Biochemist: This site on the editing domain of a threonyl-tRNA synthetase mixes greasy strand residues with acids and a lysine. How does a nanobody cover the nonpolar parts while keeping the charges satisfied?

The target is: MKLLMFDTNEFWYKPFQKTLETAQTAVDEAAFADSLVIFVNVEEEDELQKDKSIRKAAENILWLAKKTGRTKVVLHSFAHLSESKSGIGFAEAALQGIRDRLAAKGLTVAITPFGYFLEFKIHVKGESLAKVWKSV

The starting nanobody is: QVQLQESGGGLVQPGGSLRLSCTASESISKFYYMGWYRQISGKERELVARIEYPYDSTDYSDSVKGRFTITRDNTKNTVYLQMNSLKRGDTAVYYCNAAGFGPPRSSKIWGQGTQVTVSS

A model of the two together, with the target as the first chain:
């Protein structure tokens, strides 16, 4: 599983185009203040590692949250961080598993809509820890 | 430019209730904060209640906890403040506020205010 993690002042997205027939039909734009934004590539090998990959991803996100003082997290499925990707059903379940682990640690977590290309704006902070890549 | 229109202010007896409404001139989905501030005569403007979307978190000043409830209806582009068990000390001008990503960039936006007077 690949994580590209941003410490942001602001993040905004809008659904641009539906990519899955099973995607929700009434998905709207949203904006977020003072949040970690995590681009998550769920990979084929994560289907074999299951809870281990999910746990390690949550641990890395919690580490960055502690280091930055952030308590709010946005998870975004983004299958372009490697040549490997999981099945869509597993990817969605993995992000929900990460959310549940982070919420249990007291973080507030949102997940961007599945099955859409998103238009977005992101204001990433200048600090060295504002842009972190992890492979788990 | 987004404009905020407040309504529902007025005169009410102690122990009474009012519901304030704040309607935006366009979609509120891009505002991560919407809320209510008040200015009691001779004092600085203070936070009353705030709602954060899409996290769905609320924040209330200690003076209104348990008496006031903030809600948000994106389909009506409206935020509501239900004010119950009103006290004379709640007499103020109430201002709607929004903050978020909007053209051309993030900004704080204020309504014109609505007067709430608690008096017998």
């Amino acid at each position: 599983m690949k994580l590209l993690m941003f410490d942001t002042n602001e993040f905004w997205y809008k659904p641009f185009q539906k990519t899955l027939e099973t995607a929700q039909t009434a998905v709207d734009e949203a904006a977020f203040a003072d949040s970690l934004v995590i681009f998550v590539n769920v990979e084929e090998e994560d289907e074999l590692q299951k809870d281990k990959s999910i746990r390690k991803a949550a641990e890395n996100i919690l580490w960055l949250a502690k280091k930055t003082g952030r308590t709010k997290v946005v998870l975004h499925s983004f299958a372009h961080l490697s040549e490997s990707k999981s099945g869509i059903g597993f990817a969605e379940a993995a992000l929900q598993g990460i959310r549940d682990r982070l919420a249990a640690k007291g973080l507030t977590v949102a997940i961007t809509p599945f099955g859409y290309f998103l238009e977005f704006k992101i204001h990433v902070k200048g600090e060295s820890l504002a842009k972190v890549w992890k492979s788990v | 430019q987004v404009q905020l229109q407040e309504s529902g202010g007025g005169l009410v007896q102690p122990g009474g209730s009012l519901r304030l409404s704040c309607t935006a001139s366009e979609s509120i989905s891009k505002f991560y904060y919407m809320g209510w501030y008040r200015q009691i005569s001779g004092k600085e403007r203070e936070l009353v209640a705030r709602i954060e979307y899409p996290y769905d978190s609320t924040d209330y000043s200690d003076s209104v906890k348990g008496r006031f409830t903030i809600t948000r209806d994106n389909t009506k582009n409206t935020v509501y403040l239900q004010m119950n068990s009103l006290k004379r000390g709640d007499t103020a001008v109430y201002y709607c506020n929004a903050a978020g990503f909007g053209p051309p960039r993030s900004s704080k936006i204020w309504g014109q205010g609505t007067q709430v007077t608690v008096s017998s």

Structural biologist: We can compare mutations, each pair made on the incumbent, the best design so far. The structures and effects on binding all come from computation, with no measurement behind them. Numbering is sequential along each chain, not an antibody scheme.

Biochemist: Round one is S27T+Y55R. Binder S27, in CDR1, grazes target D28 and E29. Y55, in CDR2, lies against target F32, K72 and T108 to A110, and hydrogen-bonds to S35. Would ordering this get me a better binder?

Structural biologist: No, a far worse one is predicted, with no reliable placement on the target. Arginine probably suits that largely nonpolar patch poorly, especially beside a lysine.

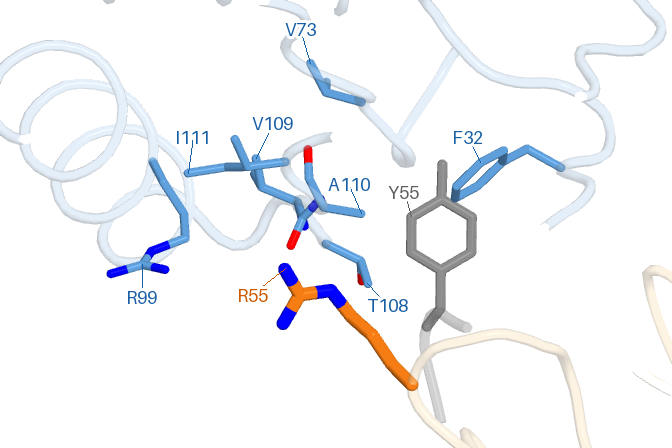
Y55R overlaid on the earlier pose near target F32, V109 and A110, with the old side chain gray, the new one orange and target residues blue. Here and below, any dashes link polar atoms that lie close in one sampled model; the text counts only contacts that most of the models share.

Biochemist: Next is Y55F+S106R. Y55 has those same contacts, and S106, in CDR3, only brushes target E10. Does binding strengthen?

Structural biologist: Yes, in the prediction, and this becomes the incumbent. F55 gives up the hydrogen bond but keeps the packing, so the hydroxyl seems dispensable. R106 makes a backbone hydrogen bond with target E10 and a salt bridge with D34. Either mutation could be responsible.

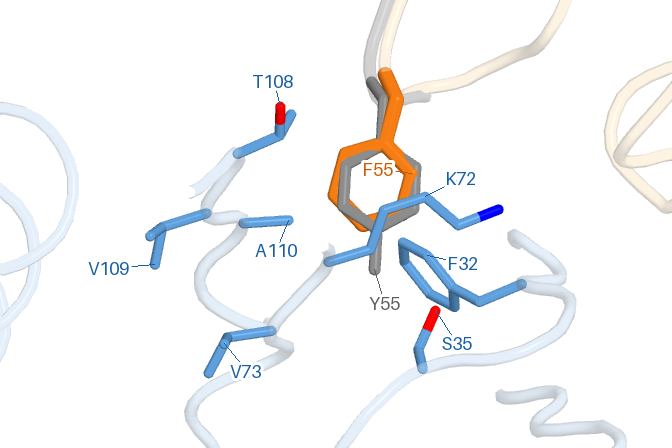
Y55F among target F32, S35, K72 and T108 to A110.

Biochemist: In CDR2, Y53 skims target A31, and P54 rests on A30 and F32. Is Y53I+P54G the better binder?

Structural biologist: It is predicted to be, and both mutations stay. I53 has no lasting contact and G54 only light ones, but binder F55 now reaches target V73 and V74. Binder K30 gains a salt bridge to E29, while R106 loses its bridge to D34. Glycine may let the loop seat the ring more deeply.

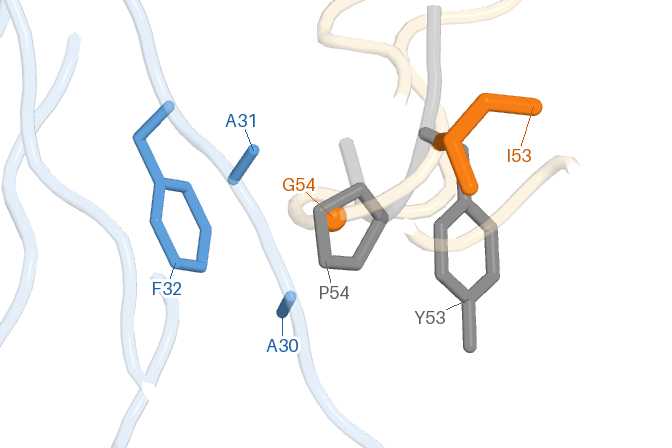
P54G and Y53I beside target A30, A31 and F32.

Biochemist: In which direction does S27G+F55L push binding? S27 grazes target D28, and F55 now spans F32, S35, K72 to V74 and T108 to A110.

Structural biologist: Steeply downward, as modelled. G27 makes no lasting contact, L55 keeps only target F32, K72 and T108, and binder K30 and R106 lose salt bridges. Leucine is greasy but probably too small to replace the ring.

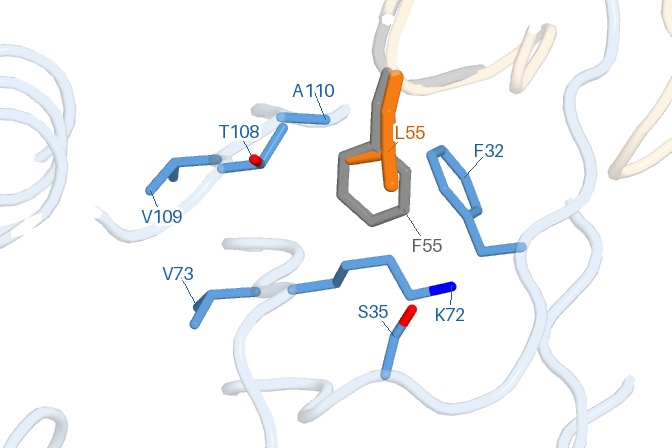
F55L with target F32, K72, V73 and T108 to A110.

Biochemist: Now S27F+Y32P, both in CDR1. S27 is still barely engaged, while Y32 hydrogen-bonds to target E10 and lies along A31 to A33. The effect?

Structural biologist: Negative, by prediction. F27 merely brushes target E29. P32 keeps A31 to A33 but loses E10, as does binder R106. A new backbone hydrogen bond from binder S29 to target A31 apparently cannot compensate.

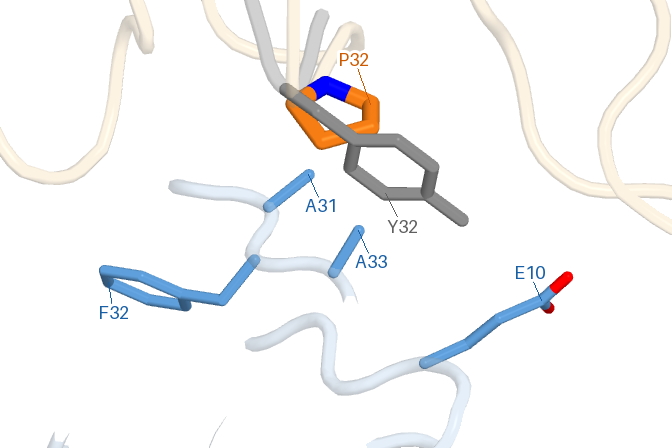
Y32P beside target E10 and A31 to A33.

Biochemist: S57, in CDR2, just reaches target T108, and F101, in CDR3, sits against E10, W12 and K121. Would S57N+F101D be worth ordering?

Structural biologist: No, it is expected to bind far worse. N57 stays peripheral and D101 holds no lasting contact. Replacing a ring with a carboxylate near target E10 plausibly costs packing and adds repulsion.

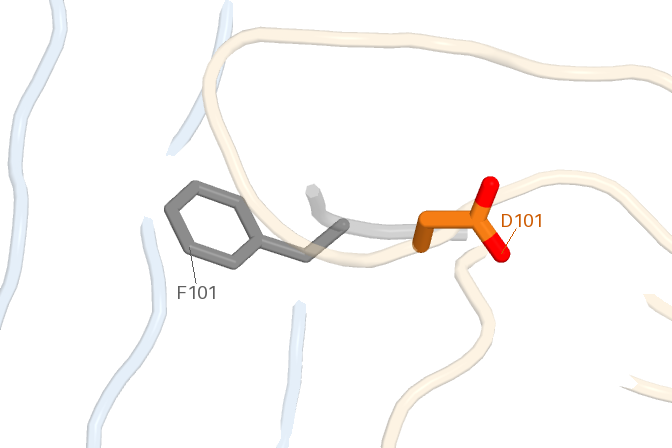
F101D with the old binder overlaid on the new pose, and no target residue close enough to draw.

Biochemist: Binder K30, in CDR1, forms a salt bridge with target E29, and P104, in CDR3, has no regular partner. Does K30R+P104R tighten binding?

Structural biologist: Yes, stronger binding is predicted, giving a new incumbent. R30 keeps the bridge and R104 finds no partner, so the contacts don't explain the gain.

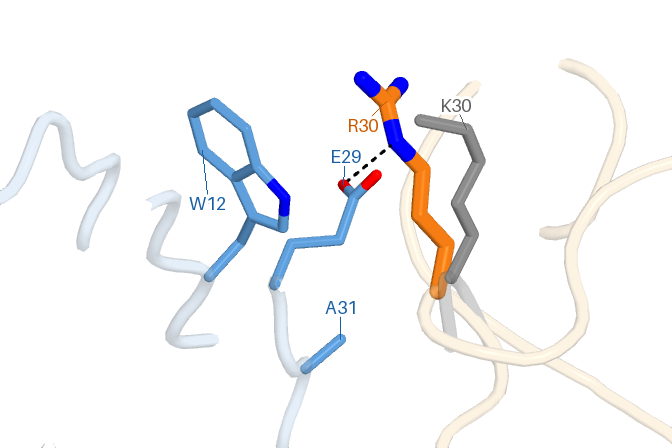
K30R near target W12, E29 and A31.

Biochemist: Binder F31, in CDR1, skims target A31, and G54 lightly touches A30 to F32 and A110. Does F31H+G54A beat the incumbent?

Structural biologist: No, it models as a poorer binder. H31 still only skims, while A54 presses on target F32. Even a methyl may hinder this loop, though the histidine could also be responsible.

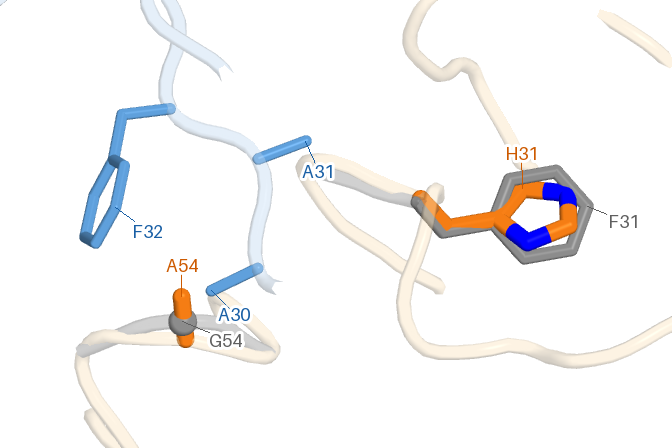
G54A and F31H beside target A30, A31 and F32.

Biochemist: Which way does Y32R+G54S move binding? Y32 still holds target E10 and A31 to A33, and G54 keeps its light touch.

Structural biologist: Far downward in the prediction, and the pose shifts. R32 forms a salt bridge with target D34, and S54 hydrogen-bonds to the A31 backbone. But R32 leaves E10, A31 and F32, and binder F101 leaves W12 and K121. The new polar bonds seem a poor trade for that packing.

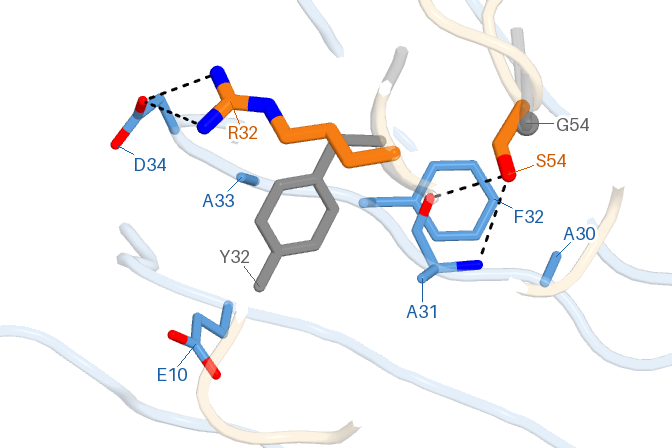
Y32R and G54S with target E10 and A30 to D34.

Biochemist: Then G54Y+F101N, replacing that glycine and the ring against target E10, W12 and K121. What is the effect?

Structural biologist: The computed effect is negative. Y54 packs against target A30, F32 and A110, but binder F55 loses V74 and N101 keeps only W12. Both mutations may disturb the ring contacts.

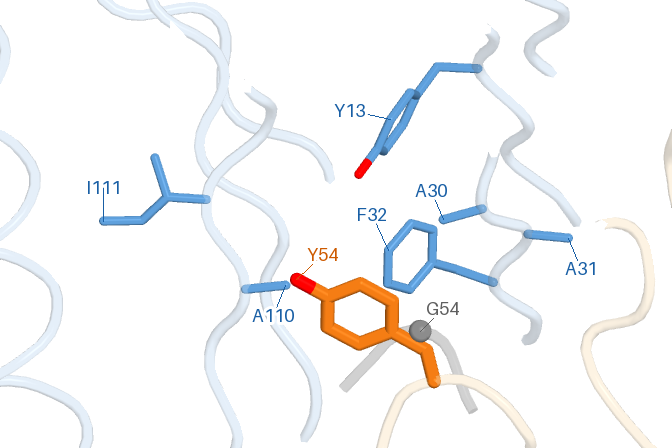
G54Y among target Y13, A30 to F32, A110 and I111.

Biochemist: Neither binder Y33, in CDR1, nor S107, in CDR3, has a lasting target contact now. Would ordering Y33A+S107L give me a better binder?

Structural biologist: Yes, a better one is predicted, and it takes over as incumbent. Neither new residue engages the target. Binder E52 gains packing on target K72, F55 on S35 and F101 on A31, while Y32 loses E10 and F101 loses W12. Any benefit is presumably indirect.

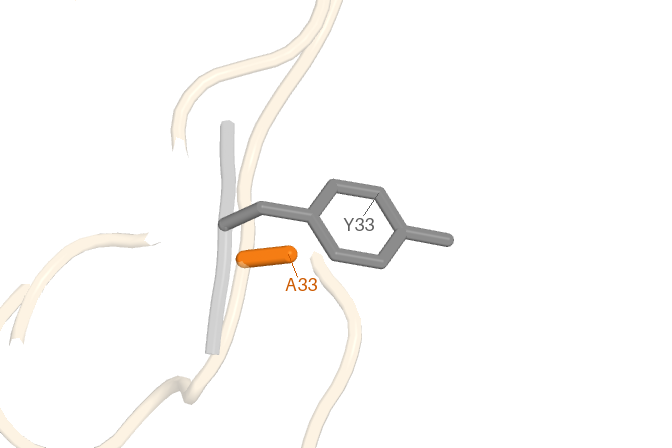
Y33A, with no target residue close enough to draw.

Biochemist: Y32 now rests on target A31 to A33, and E52, in CDR2, forms a salt bridge with K72. Does Y32M+E52L strengthen binding?

Structural biologist: No, modelled binding weakens. M32 keeps the same neighbors, but L52 hardly reaches the lysine, and binder F55 loses target S35. The missing charge pair is a likely cause.

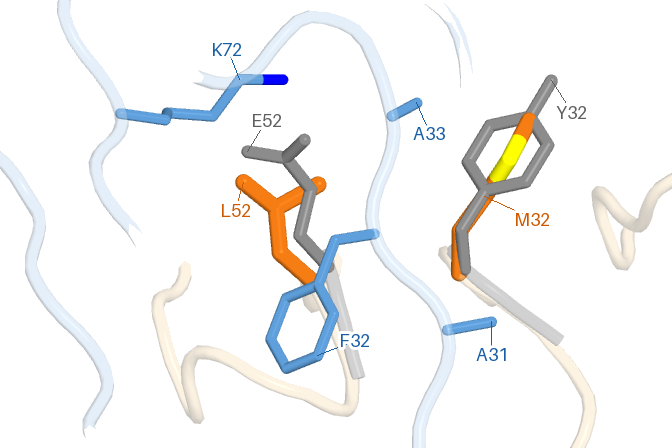
Y32M and E52L with target A31 to A33 and K72.

Biochemist: R30 by now only grazes target E29 and A31, while Y32 covers A31 to A33. Is R30Y+Y32N the better binder?

Structural biologist: No, it is predicted to be much poorer. Y30 lies against target E29, but N32 keeps only A31. Binder R106 trades its bonds to N9 and D34 for a bridge to E10. Asparagine probably covers this strand too poorly.

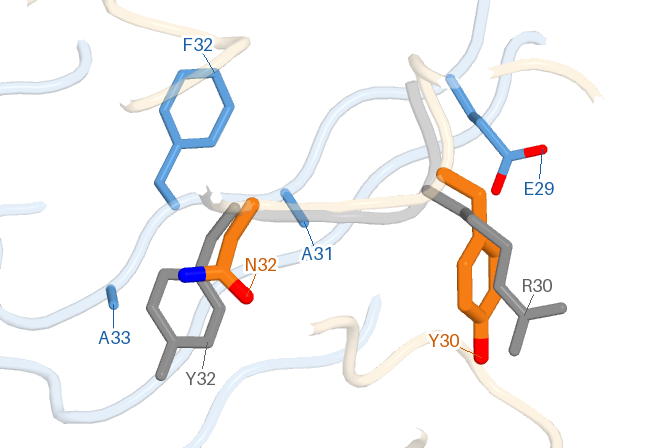
Y32N and R30Y beside target E29 and A31 to A33.

Biochemist: Where does Y32I+S57E send binding? Y32 lies on that same strand, and S57 brushes target K72 and T108.

Structural biologist: Downward, as computed. E57 gains a salt bridge to target K72 and a hydrogen bond to T108, yet I32 touches only A33. The lost coverage may outweigh those bonds.

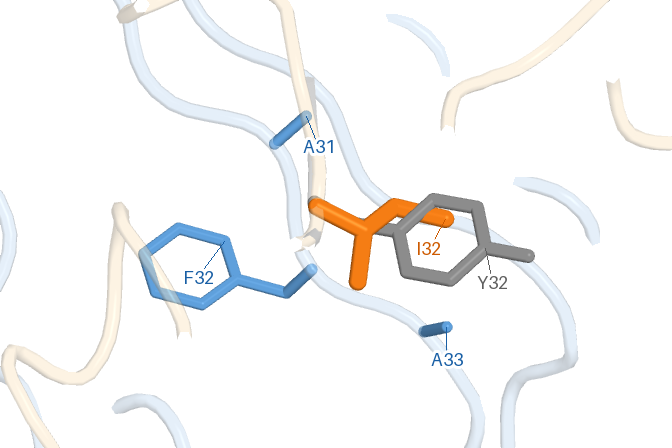
Y32I beside target A31, F32 and A33.

Biochemist: S29, in CDR1, hydrogen-bonds to target D28 and rests against E29, and G54 skims A31, F32 and A110. What does S29R+G54L do?

Structural biologist: Negative is the prediction. R29 hydrogen-bonds to the target backbone at D28, E29 and A31, and L54 packs against A30 and F32. However, binder Y32 loses target A31 and E52 loses its packing on K72. Bulk at 54 may displace its neighbors.

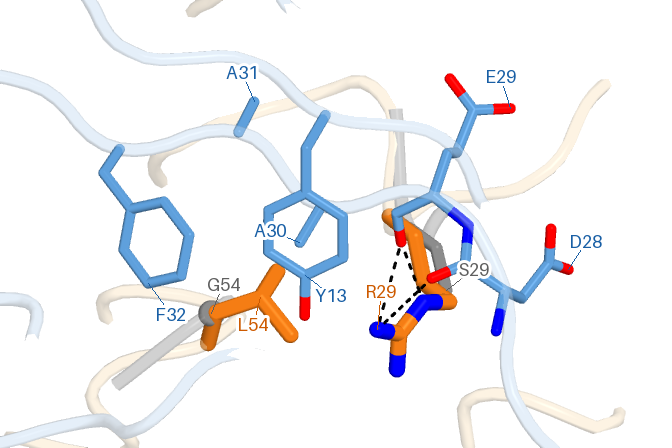
S29R and G54L with target Y13 and D28 to F32.

Biochemist: F55 fills its broad patch, and R106 binds the backbone of target N9 and the charge of D34. Should I order F55N+R106E?

Structural biologist: No, it is expected to bind far worse, and no convincing pose emerges. The ring is gone and an acid replaces D34's partner, either of which could be costly.

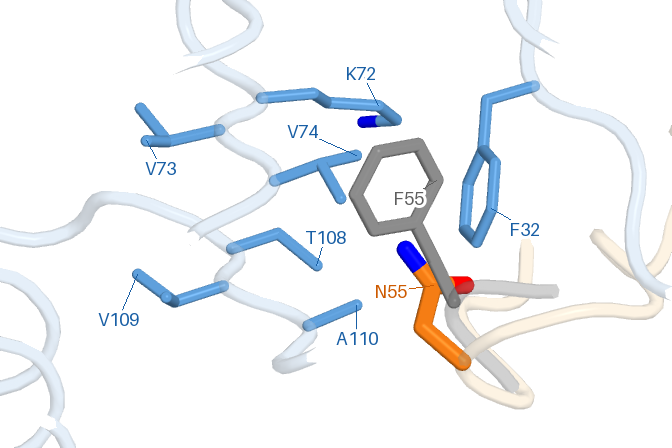
F55N overlaid on the earlier pose among target F32, K72 to V74 and T108 to A110.

Biochemist: Which design comes out best?

Structural biologist: The incumbent from round eleven, carrying K30R+Y33A+Y53I+P54G+Y55F+P104R+S106R+S107L. It is predicted to bind far better than the start, with a confidently modelled interface.

Its sequence is: QVQLQESGGGLVQPGGSLRLSCTASESISRFYAMGWYRQISGKERELVARIEIGFDSTDYSDSVKGRFTITRDNTKNTVYLQMNSLKRGDTAVYYCNAAGFGPRRRLKIWGQGTQVTVSS

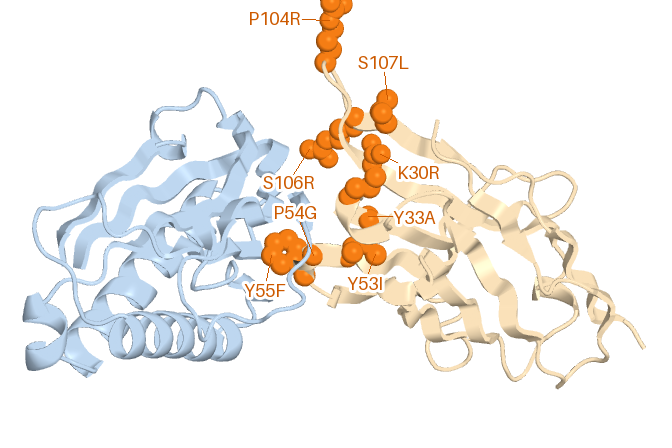
The final complex, with the target pale blue, the binder pale orange and side chains that differ from the start as orange spheres.

Biochemist: So what does this target want?

Structural biologist: The predictions favor three binder rings: F55 on the patch around target F32, V73, V74 and A110, Y32 along A31 to A33, and F101 against that strand and E10. Around them, they favor binder E52 paired with target K72, R106 with D34 and the N9 backbone, and S29 with D28. Glycine suits binder position 54, where alanine, serine, tyrosine and leucine all appear in losing designs.

Mutations always come in pairs here, so each assignment is an inference. Still, the predictions argue against replacing the rings with nonaromatic side chains, putting acids at binder positions 101 or 106, or giving up packing to gain a hydrogen bond or salt bridge.